The target is the large ribosomal subunit protein uL22 from Fokinia, possibly just one domain of it. The binder is a nanobody.

Target sequence: MQNKIAVAKSAPIKTSAFKASLVLSLVRGLDVHAALLQLQFSRKKIAYDVHKLVRSAIANAEHNCNMDVDRLYISKILVNHAFYLKRFMPRAKGRANRIMKPFSRICLELSERQI

Starting nanobody: QVQLVESGGGSVQAGGSLRLSCAASGQLSSDYVIGWFRQAPGKEREGVAALELGLRILYYADSVKGRFTVSLDNAKNTVYLQMNSLKPEDTALYYCAAIRRDKFGYFYAESYDYWGQGTQVTVSA

Backbone model:
């Protein structure tokens, strides 16, 4: 079976890989319409970023790969750590502490379901 | 800005069909989402369906999936809600609304910036 794959990769998103992975698990393997709907009902901030990435992948699949949008599903979706942004945050009573703000990247692949 | 006018409401017996129209004045760019909402007496306004204009992605609430269909006539700048197999539970005041896509939250009424005045749909048993 020769499978066309449409790929989309996000810019770094301010989230930990663990927090992002929880949202990704909700949509992994779903048809794109079901995934987009699921993301619309999620209360997590990164649901917007994932929704935007899925939309970008759909546009890519339709325009560049000539794939049928009605048959698309999320065949792979991964999150990896990108970097930390180092900050110093004052704590009560004059004590400073270093804060590490994680950033992650999401990569997804869309495939067509076979009839 | 964007102004929306609904039409096509009315009374129908259960099992019947109605087609609602949402005519937009002003420019609806590909960055907009058109949402259909309904509010039954004593209930909160709920999202029924949505259409992203750019990629033409359609969203349906589970309660109406398979019975309601959204379509767009670009020439008339009008979005339609075709309601088939109507049930008494579908009785409500129906609204169309518009939001920019980047606002996210297509099924949450509080996210929408522009609203029509609503059109009544009544389904008798």
């Amino acid at each position: 079976m020769q499978n066309k794959i449409a790929v989309a990769k996000s810019a770094p998103i301010k989230t930990s890989a663990f927090k992002a992975s929880l949202v990704l698990s909700l949509v992994r393997g779903l048809d794109v319409h079901a995934a987009l709907l699921q993301l619309q009902f999620s209360r997590k901030k990164i649901a917007y970023d994932v929704h935007k990435l899925v939309r970008s992948a759909i546009a890519n699949a339709e325009h560049n790969c000539n794939m049928d949008v009605d048959r698309l599903y999320i065949s792979k979706i991964l999150v990896n750590h990108a970097f930390y942004l180092k900050r110093f945050m004052p704590r009560a009573k004059g004590r400073a502490n270093r804060i590490m703000k994680p950033f992650s990247r999401i990569c997804l692949e869309l495939s067509e379901r076979q009839i | 800005q964007v102004q929306l006018v609904e039409s096509g409401g009315g009374s129908v017996q259960a099992g019947g069909s109605l087609r609602l129209s949402c005519a937009a004045s002003g420019q609806l760019s590909s960055d907009y989402v058109i949402g259909w909402f309904r509010q039954a007496p004593g209930k909160e306004r709920e999202g029924v369906a949505a259409l992203e204009l750019g990629l033409r992605i359609l969203y349906y609430a589970d309660s109406v999936k398979g019975r309601f269909t959204v379509s767009l006539d670009n020439a008339k700048n009008t979005v339609y809600l075709q309601m088939n197999s109507l049930k008494p539970e579908d009785t409500a005041l129906y609204y169309c609304a518009a939001i920019r896509r980047d606002k996210f939250g297509y099924f949450y009424a509080e996210s929408y910036d522009y609203w029509g005045q609503g059109t009544q749909v009544t389904v008798s048993a």

The site is mostly helical, spanning target residues His33 to Ala59. Numbering runs sequentially along each chain, without an antibody scheme. Structures and outcomes here are all model predictions, and experiments might show something different. Each mutant carries one nanobody swap and is compared with the reference, the best design so far.

## Mutant 1: Gly54Asp

Gly54 in CDR2 has no steady contact with the target. What does aspartate do here?

Result: The mutant ranks higher and becomes the reference. Asp54 forms a salt bridge with target Arg55, which probably outweighs the loss of a contact between nanobody Tyr108 and target Arg43.

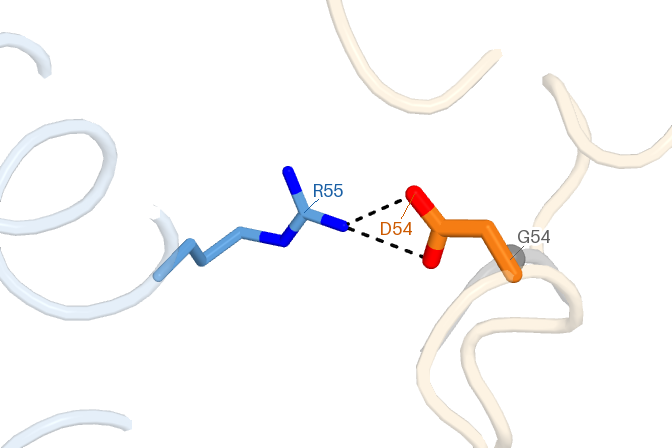
Gly54Asp beside target Arg55, with the old side chain gray, the new one orange and target residues blue, as in all close-ups. In every panel, a dashed line is a polar contact in that particular model; a bond that most other predictions lack is treated as absent in the text.

## Mutant 2: Leu55Tyr

The nanobody's Leu55, in CDR2, rests against target Arg55 and Ala59. How does tyrosine compare?

Result: It is predicted to be very damaging. No reliable binding pose emerges; the larger, rigid ring may fit poorly where leucine sits.

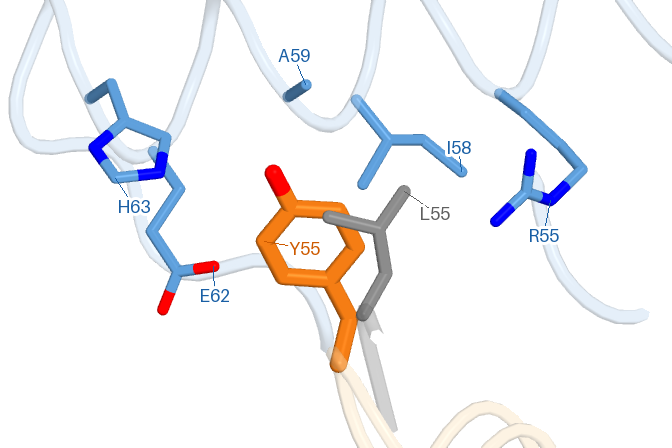
Leu55Tyr with target Arg55, Ile58, Ala59, Glu62 and His63.

## Mutant 3: Ile57Val

Ile57 in CDR2 makes a hydrophobic contact with target Leu36. What happens with valine, one carbon smaller?

Result: The mutant ranks far lower, and its placement on the target is uncertain. Isoleucine's extra reach may be needed to meet Leu36.

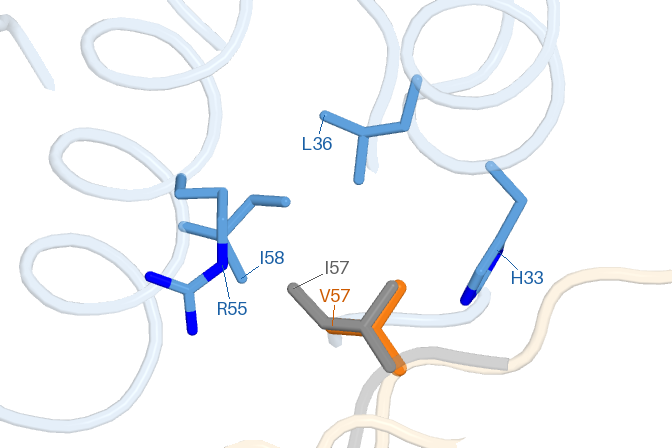
Ile57Val with target His33, Leu36, Arg55 and Ile58.

## Mutant 4: Leu58Pro

Leu58 in CDR2 only grazes target His33. How does proline fare?

Result: The swap is expected to enhance affinity and joins Asp54 in the reference. Pro58 settles against His33. That closer contact may explain the gain, perhaps helped by proline's ring restraining the backbone.

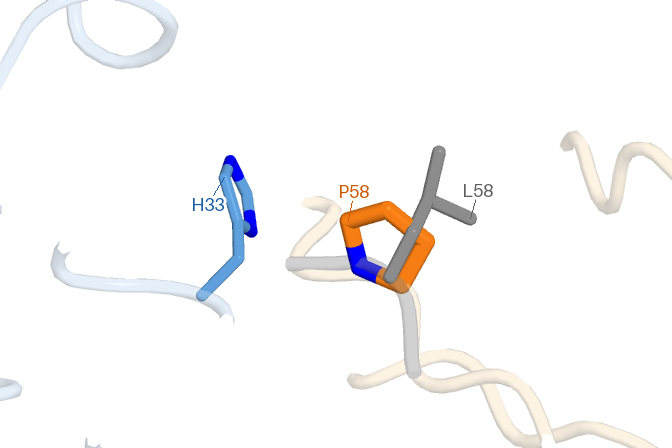
Leu58Pro beside target His33.

## Mutant 5: Tyr59His

Tyr59 in CDR2 lies against target Leu36, Leu37 and Gln40 and hydrogen-bonds to His51. What follows from changing its ring to histidine?

Result: Binding is predicted to be much weaker, with no dependable pose. The shorter, more polar histidine probably cannot both cover the leucines and reach His51.

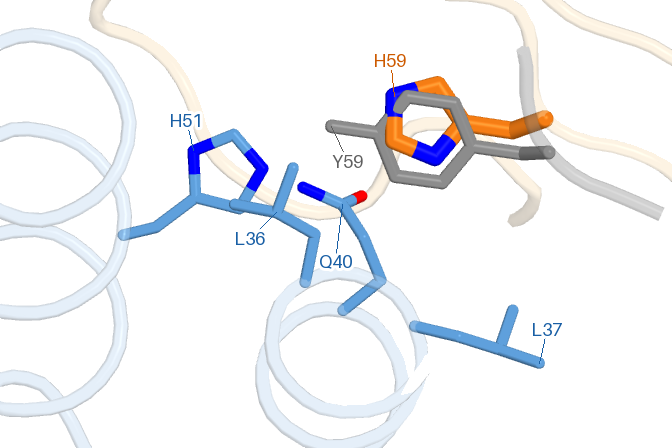
Tyr59His with target Leu36, Leu37, Gln40 and His51.

## Mutant 6: Arg101Lys

Arg101 in CDR3 leans on target Arg55, although both are positive. What is the effect of lysine?

Result: This mutant ranks worse. Lys101 keeps both the contact and the nearby like charge, so the contacts do not explain the drop. Arginine's flat guanidinium group may simply lie better against another arginine.

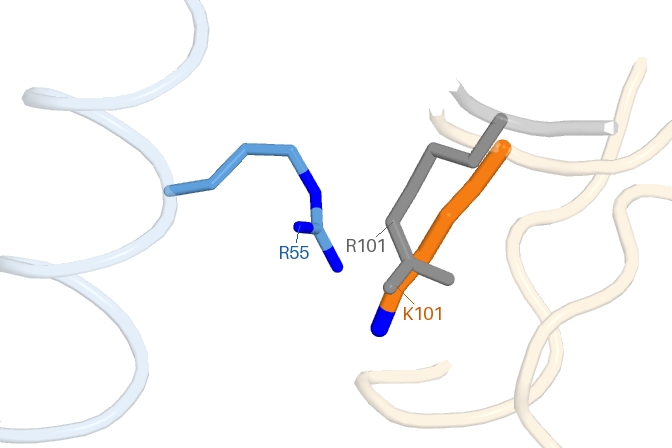
Arg101Lys beside target Arg55.

## Mutant 7: Asp102Gly

Asp102 in CDR3 brushes target Tyr48. What comes of removing its side chain?

Result: The design ranks far lower. Yet Gly102 gains a backbone hydrogen bond to Tyr48, and nanobody Phe104 gains a contact with target Leu39. These additions do not account for the decline; aspartate may help hold the loop's shape.

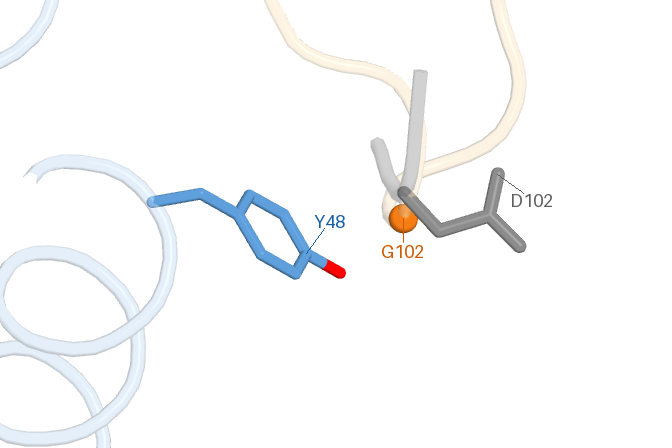
Asp102Gly beside target Tyr48.

## Mutant 8: Leu55Glu

Nanobody Leu55 touches target Arg55 and Ala59. What does a negative charge do at this position?

Result: Glutamate is expected to reduce affinity sharply, and the model finds no trustworthy pose. Despite the arginine nearby, this spot seems to suit leucine's shape and nonpolar surface better than an acid.

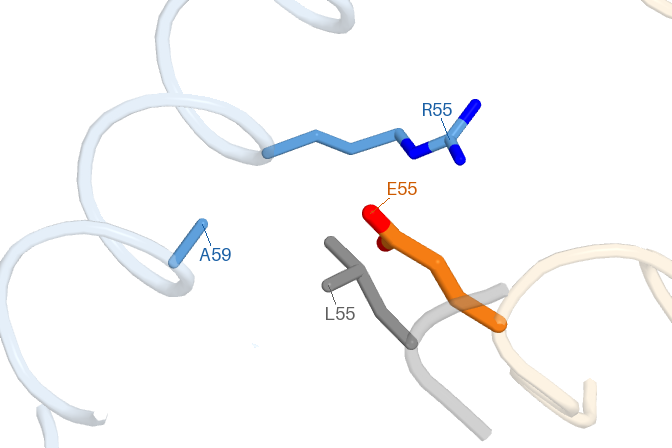
Leu55Glu with target Arg55 and Ala59.

## Mutant 9: Glu52Asn

Glu52 in CDR2 lies against target Arg55 and forms a salt bridge with it. How does asparagine perform?

Result: The mutant ranks far worse and cannot be placed reliably. Asparagine is neutral and shorter, so losing the salt bridge is a likely cause, even with Asp54 present.

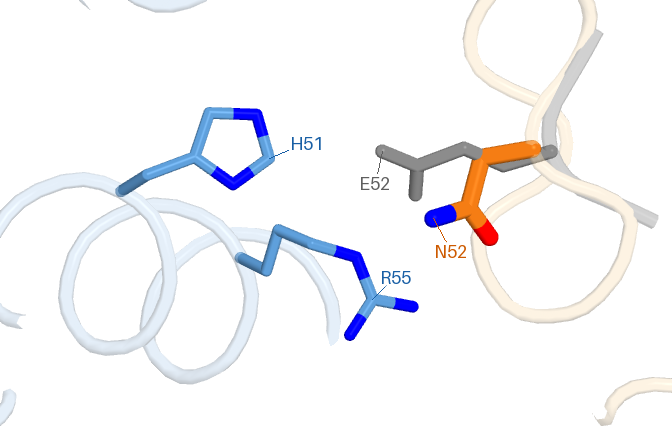
Glu52Asn laid onto the earlier design's pose, with target His51 and Arg55.

## Mutant 10: Ile57Ser

Nanobody Ile57 contacts target Leu36. What changes with a small, polar serine?

Result: Much weaker binding is predicted. Ser57 makes no lasting target contact, and neighboring Pro58 loses its contact with target His33. Together with valine, this suggests that isoleucine's full hydrophobic bulk helps seat this stretch of the nanobody.

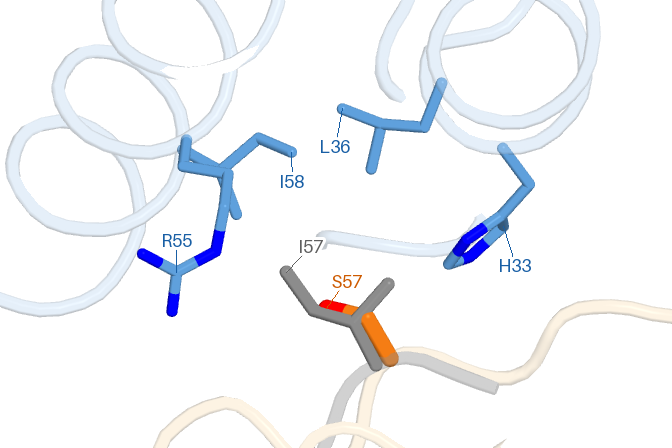
Ile57Ser with target His33, Leu36, Arg55 and Ile58.

## Mutant 11: Tyr108His

In the reference, Tyr108 of CDR3 only skims target Gln40 and Phe41. What difference does histidine make?

Result: The swap is predicted to be tolerated, ranking about level, and the reference stays. His108 lightly touches Gln40 alone. A residue this peripheral probably has little to lose.

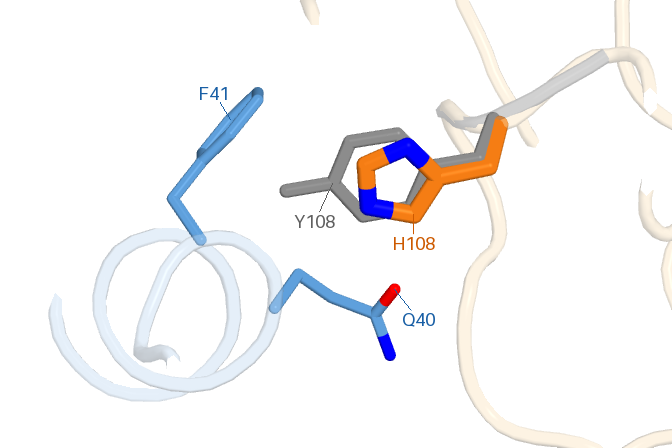
Tyr108His with target Gln40 and Phe41.

## Mutant 12: Tyr106Asn

Tyr106 in CDR3 sits against target Gln40 and His51, with a backbone hydrogen bond to Gln40. Where does asparagine leave the design?

Result: It ranks far lower, without a credible pose. Asparagine could in principle keep a backbone bond, so the missing aromatic surface is the likelier problem.

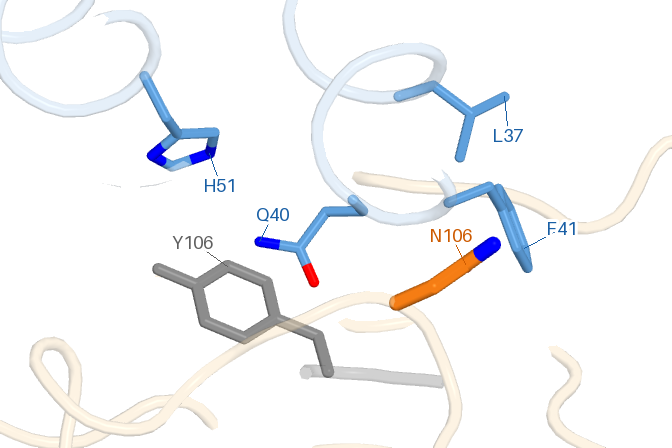
Tyr106Asn laid onto the earlier design's pose, with target Leu37, Gln40, Phe41 and His51.

## Mutant 13: Leu55Tyr

Nanobody Leu55 still meets target Arg55 and Ala59. How does tyrosine behave now that the reference includes Pro58?

Result: Again it is predicted to be very damaging. This time there is a pose, in which Tyr55 keeps the Ala59 contact but loses the one with Arg55. All the swaps here point to a preference for leucine's compact, nonpolar shape.

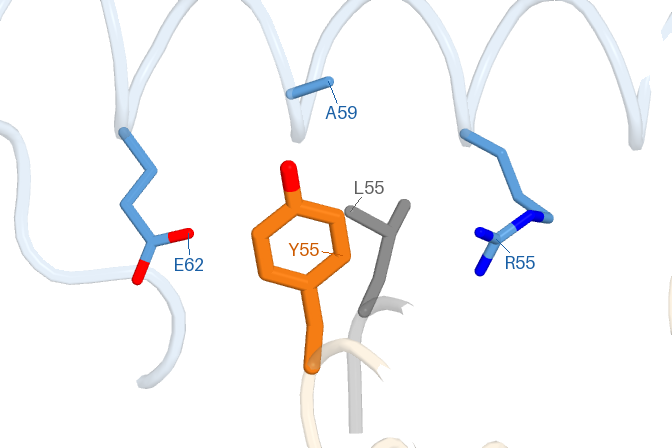
Leu55Tyr with target Arg55, Ala59 and Glu62.

## Mutant 14: Arg101Ser

Nanobody Arg101 touches target Arg55, bringing like charges close. What does an uncharged serine do?

Result: The mutant is predicted to bind more weakly. Ser101 hardly reaches Arg55, and the Asp54 salt bridge disappears. Nanobody Asp102 gains a backbone hydrogen bond to target Tyr48, and Phe104 meets target Leu39. Since lysine also ranks lower, arginine's particular shape seems worth any repulsion.

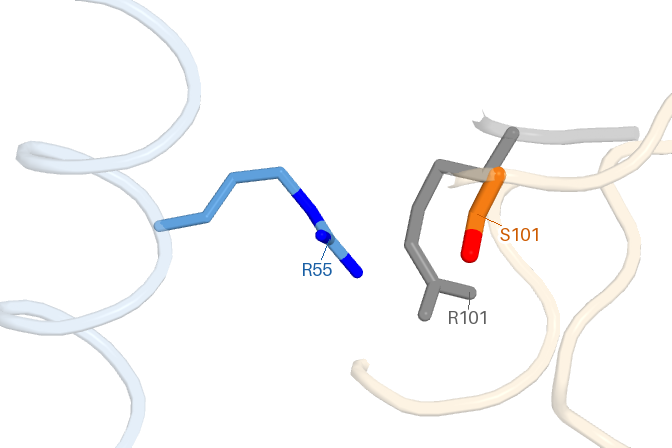
Arg101Ser beside target Arg55.

## Mutant 15: Gly105Asn

Gly105 in CDR3 starts out with a backbone hydrogen bond to target Gln40, but in the reference only grazes it. What happens with asparagine?

Result: The ranking is essentially unchanged, and the swap is not kept. Asn105 makes similarly slight contact. Nanobody Phe104 gains a contact with target Leu39 while Tyr106 loses one with target His51, changes that may cancel out.

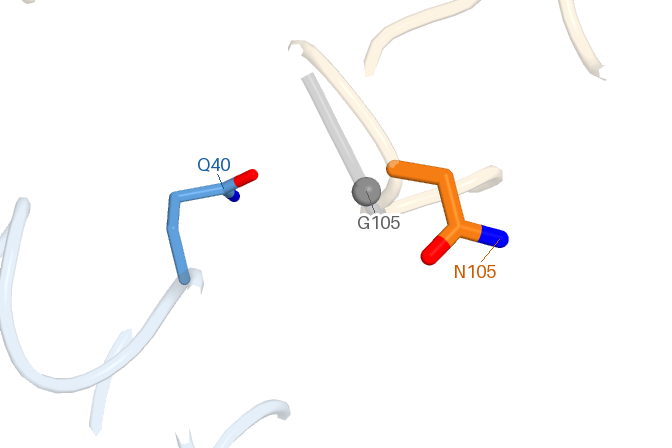
Gly105Asn beside target Gln40.

## Mutant 16: Asp102Pro

Nanobody Asp102 has only a faint contact with target Tyr48. How does proline affect the design?

Result: A large drop in affinity is expected, and the pose is unresolved. Both flexible glycine and rigid proline rank far lower here, hinting that aspartate supports the loop in a way its target contacts do not reveal.

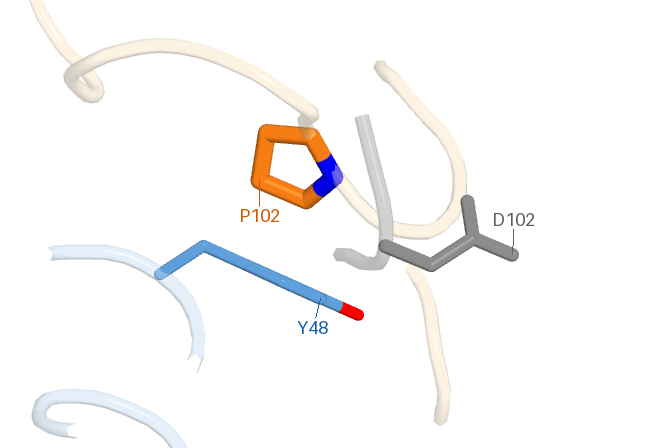
Asp102Pro laid onto the earlier design's pose, with target Tyr48.

## Mutant 17: Gly105Arg

Nanobody Gly105 makes glancing contact with target Gln40. What does a long, positive arginine do?

Result: The swap is predicted to be advantageous and enters the reference. Arg105 hydrogen-bonds to the backbone of target Gln40 and Ser42, while nanobody Phe104 trades its packing against Gln40 for a backbone hydrogen bond to it. Arginine's length and multiple donors probably allow bonds that asparagine does not make.

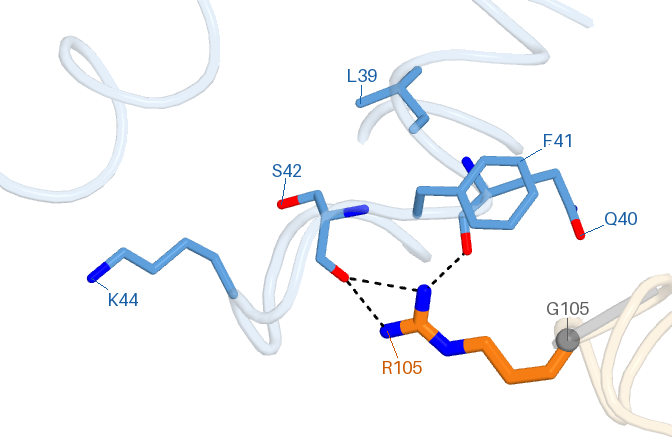
Gly105Arg with target Leu39, Gln40, Phe41, Ser42 and Lys44.

## What this target wants

The best design overall is Gly54Asp/Leu58Pro/Gly105Arg. It ranks far higher than the start, and its interface is predicted with confidence.

Final nanobody: QVQLVESGGGSVQAGGSLRLSCAASGQLSSDYVIGWFRQAPGKEREGVAALELDLRIPYYADSVKGRFTVSLDNAKNTVYLQMNSLKPEDTALYYCAAIRRDKFRYFYAESYDYWGQGTQVTVSA

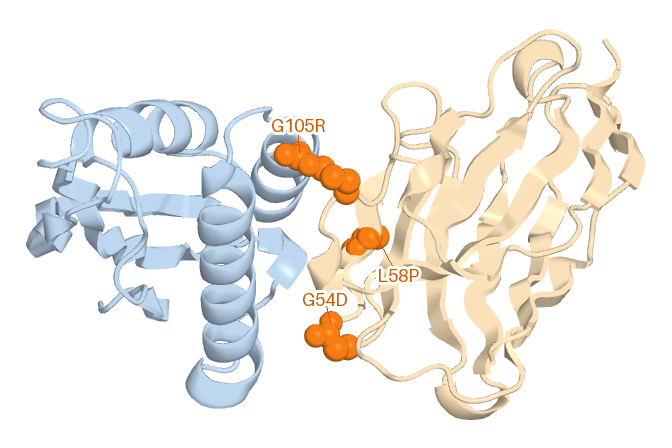
The whole final complex, with the target pale blue, the nanobody pale orange and side chains that differ from the start as orange spheres.

Around target Arg55, the predictions favor acids at nanobody positions 52 and 54, leucine at 55 and arginine at 101. They also favor isoleucine at 57 against target Leu36, and proline at 58 against target His33.

Aromatic rings carry much of the remaining interface. Nanobody Tyr59 and Tyr106 both engage target Gln40 and His51. Phe104 covers target Ala47, Tyr48 and His51, and Phe107 covers Leu37 and Phe41, though neither phenylalanine is tested by a swap. At nanobody position 105, the predictions favor arginine, a long donor that reaches the target's backbone.

They disfavor shrinking nanobody Ile57, Tyr59 or Tyr106, replacing Glu52 with a neutral amide, putting a ring or an acid at 55, and using lysine or serine at 101. Position 108 accepts histidine, but light contact does not guarantee such freedom: Asp102 hardly meets the target, yet glycine and proline are both predicted to be very damaging there.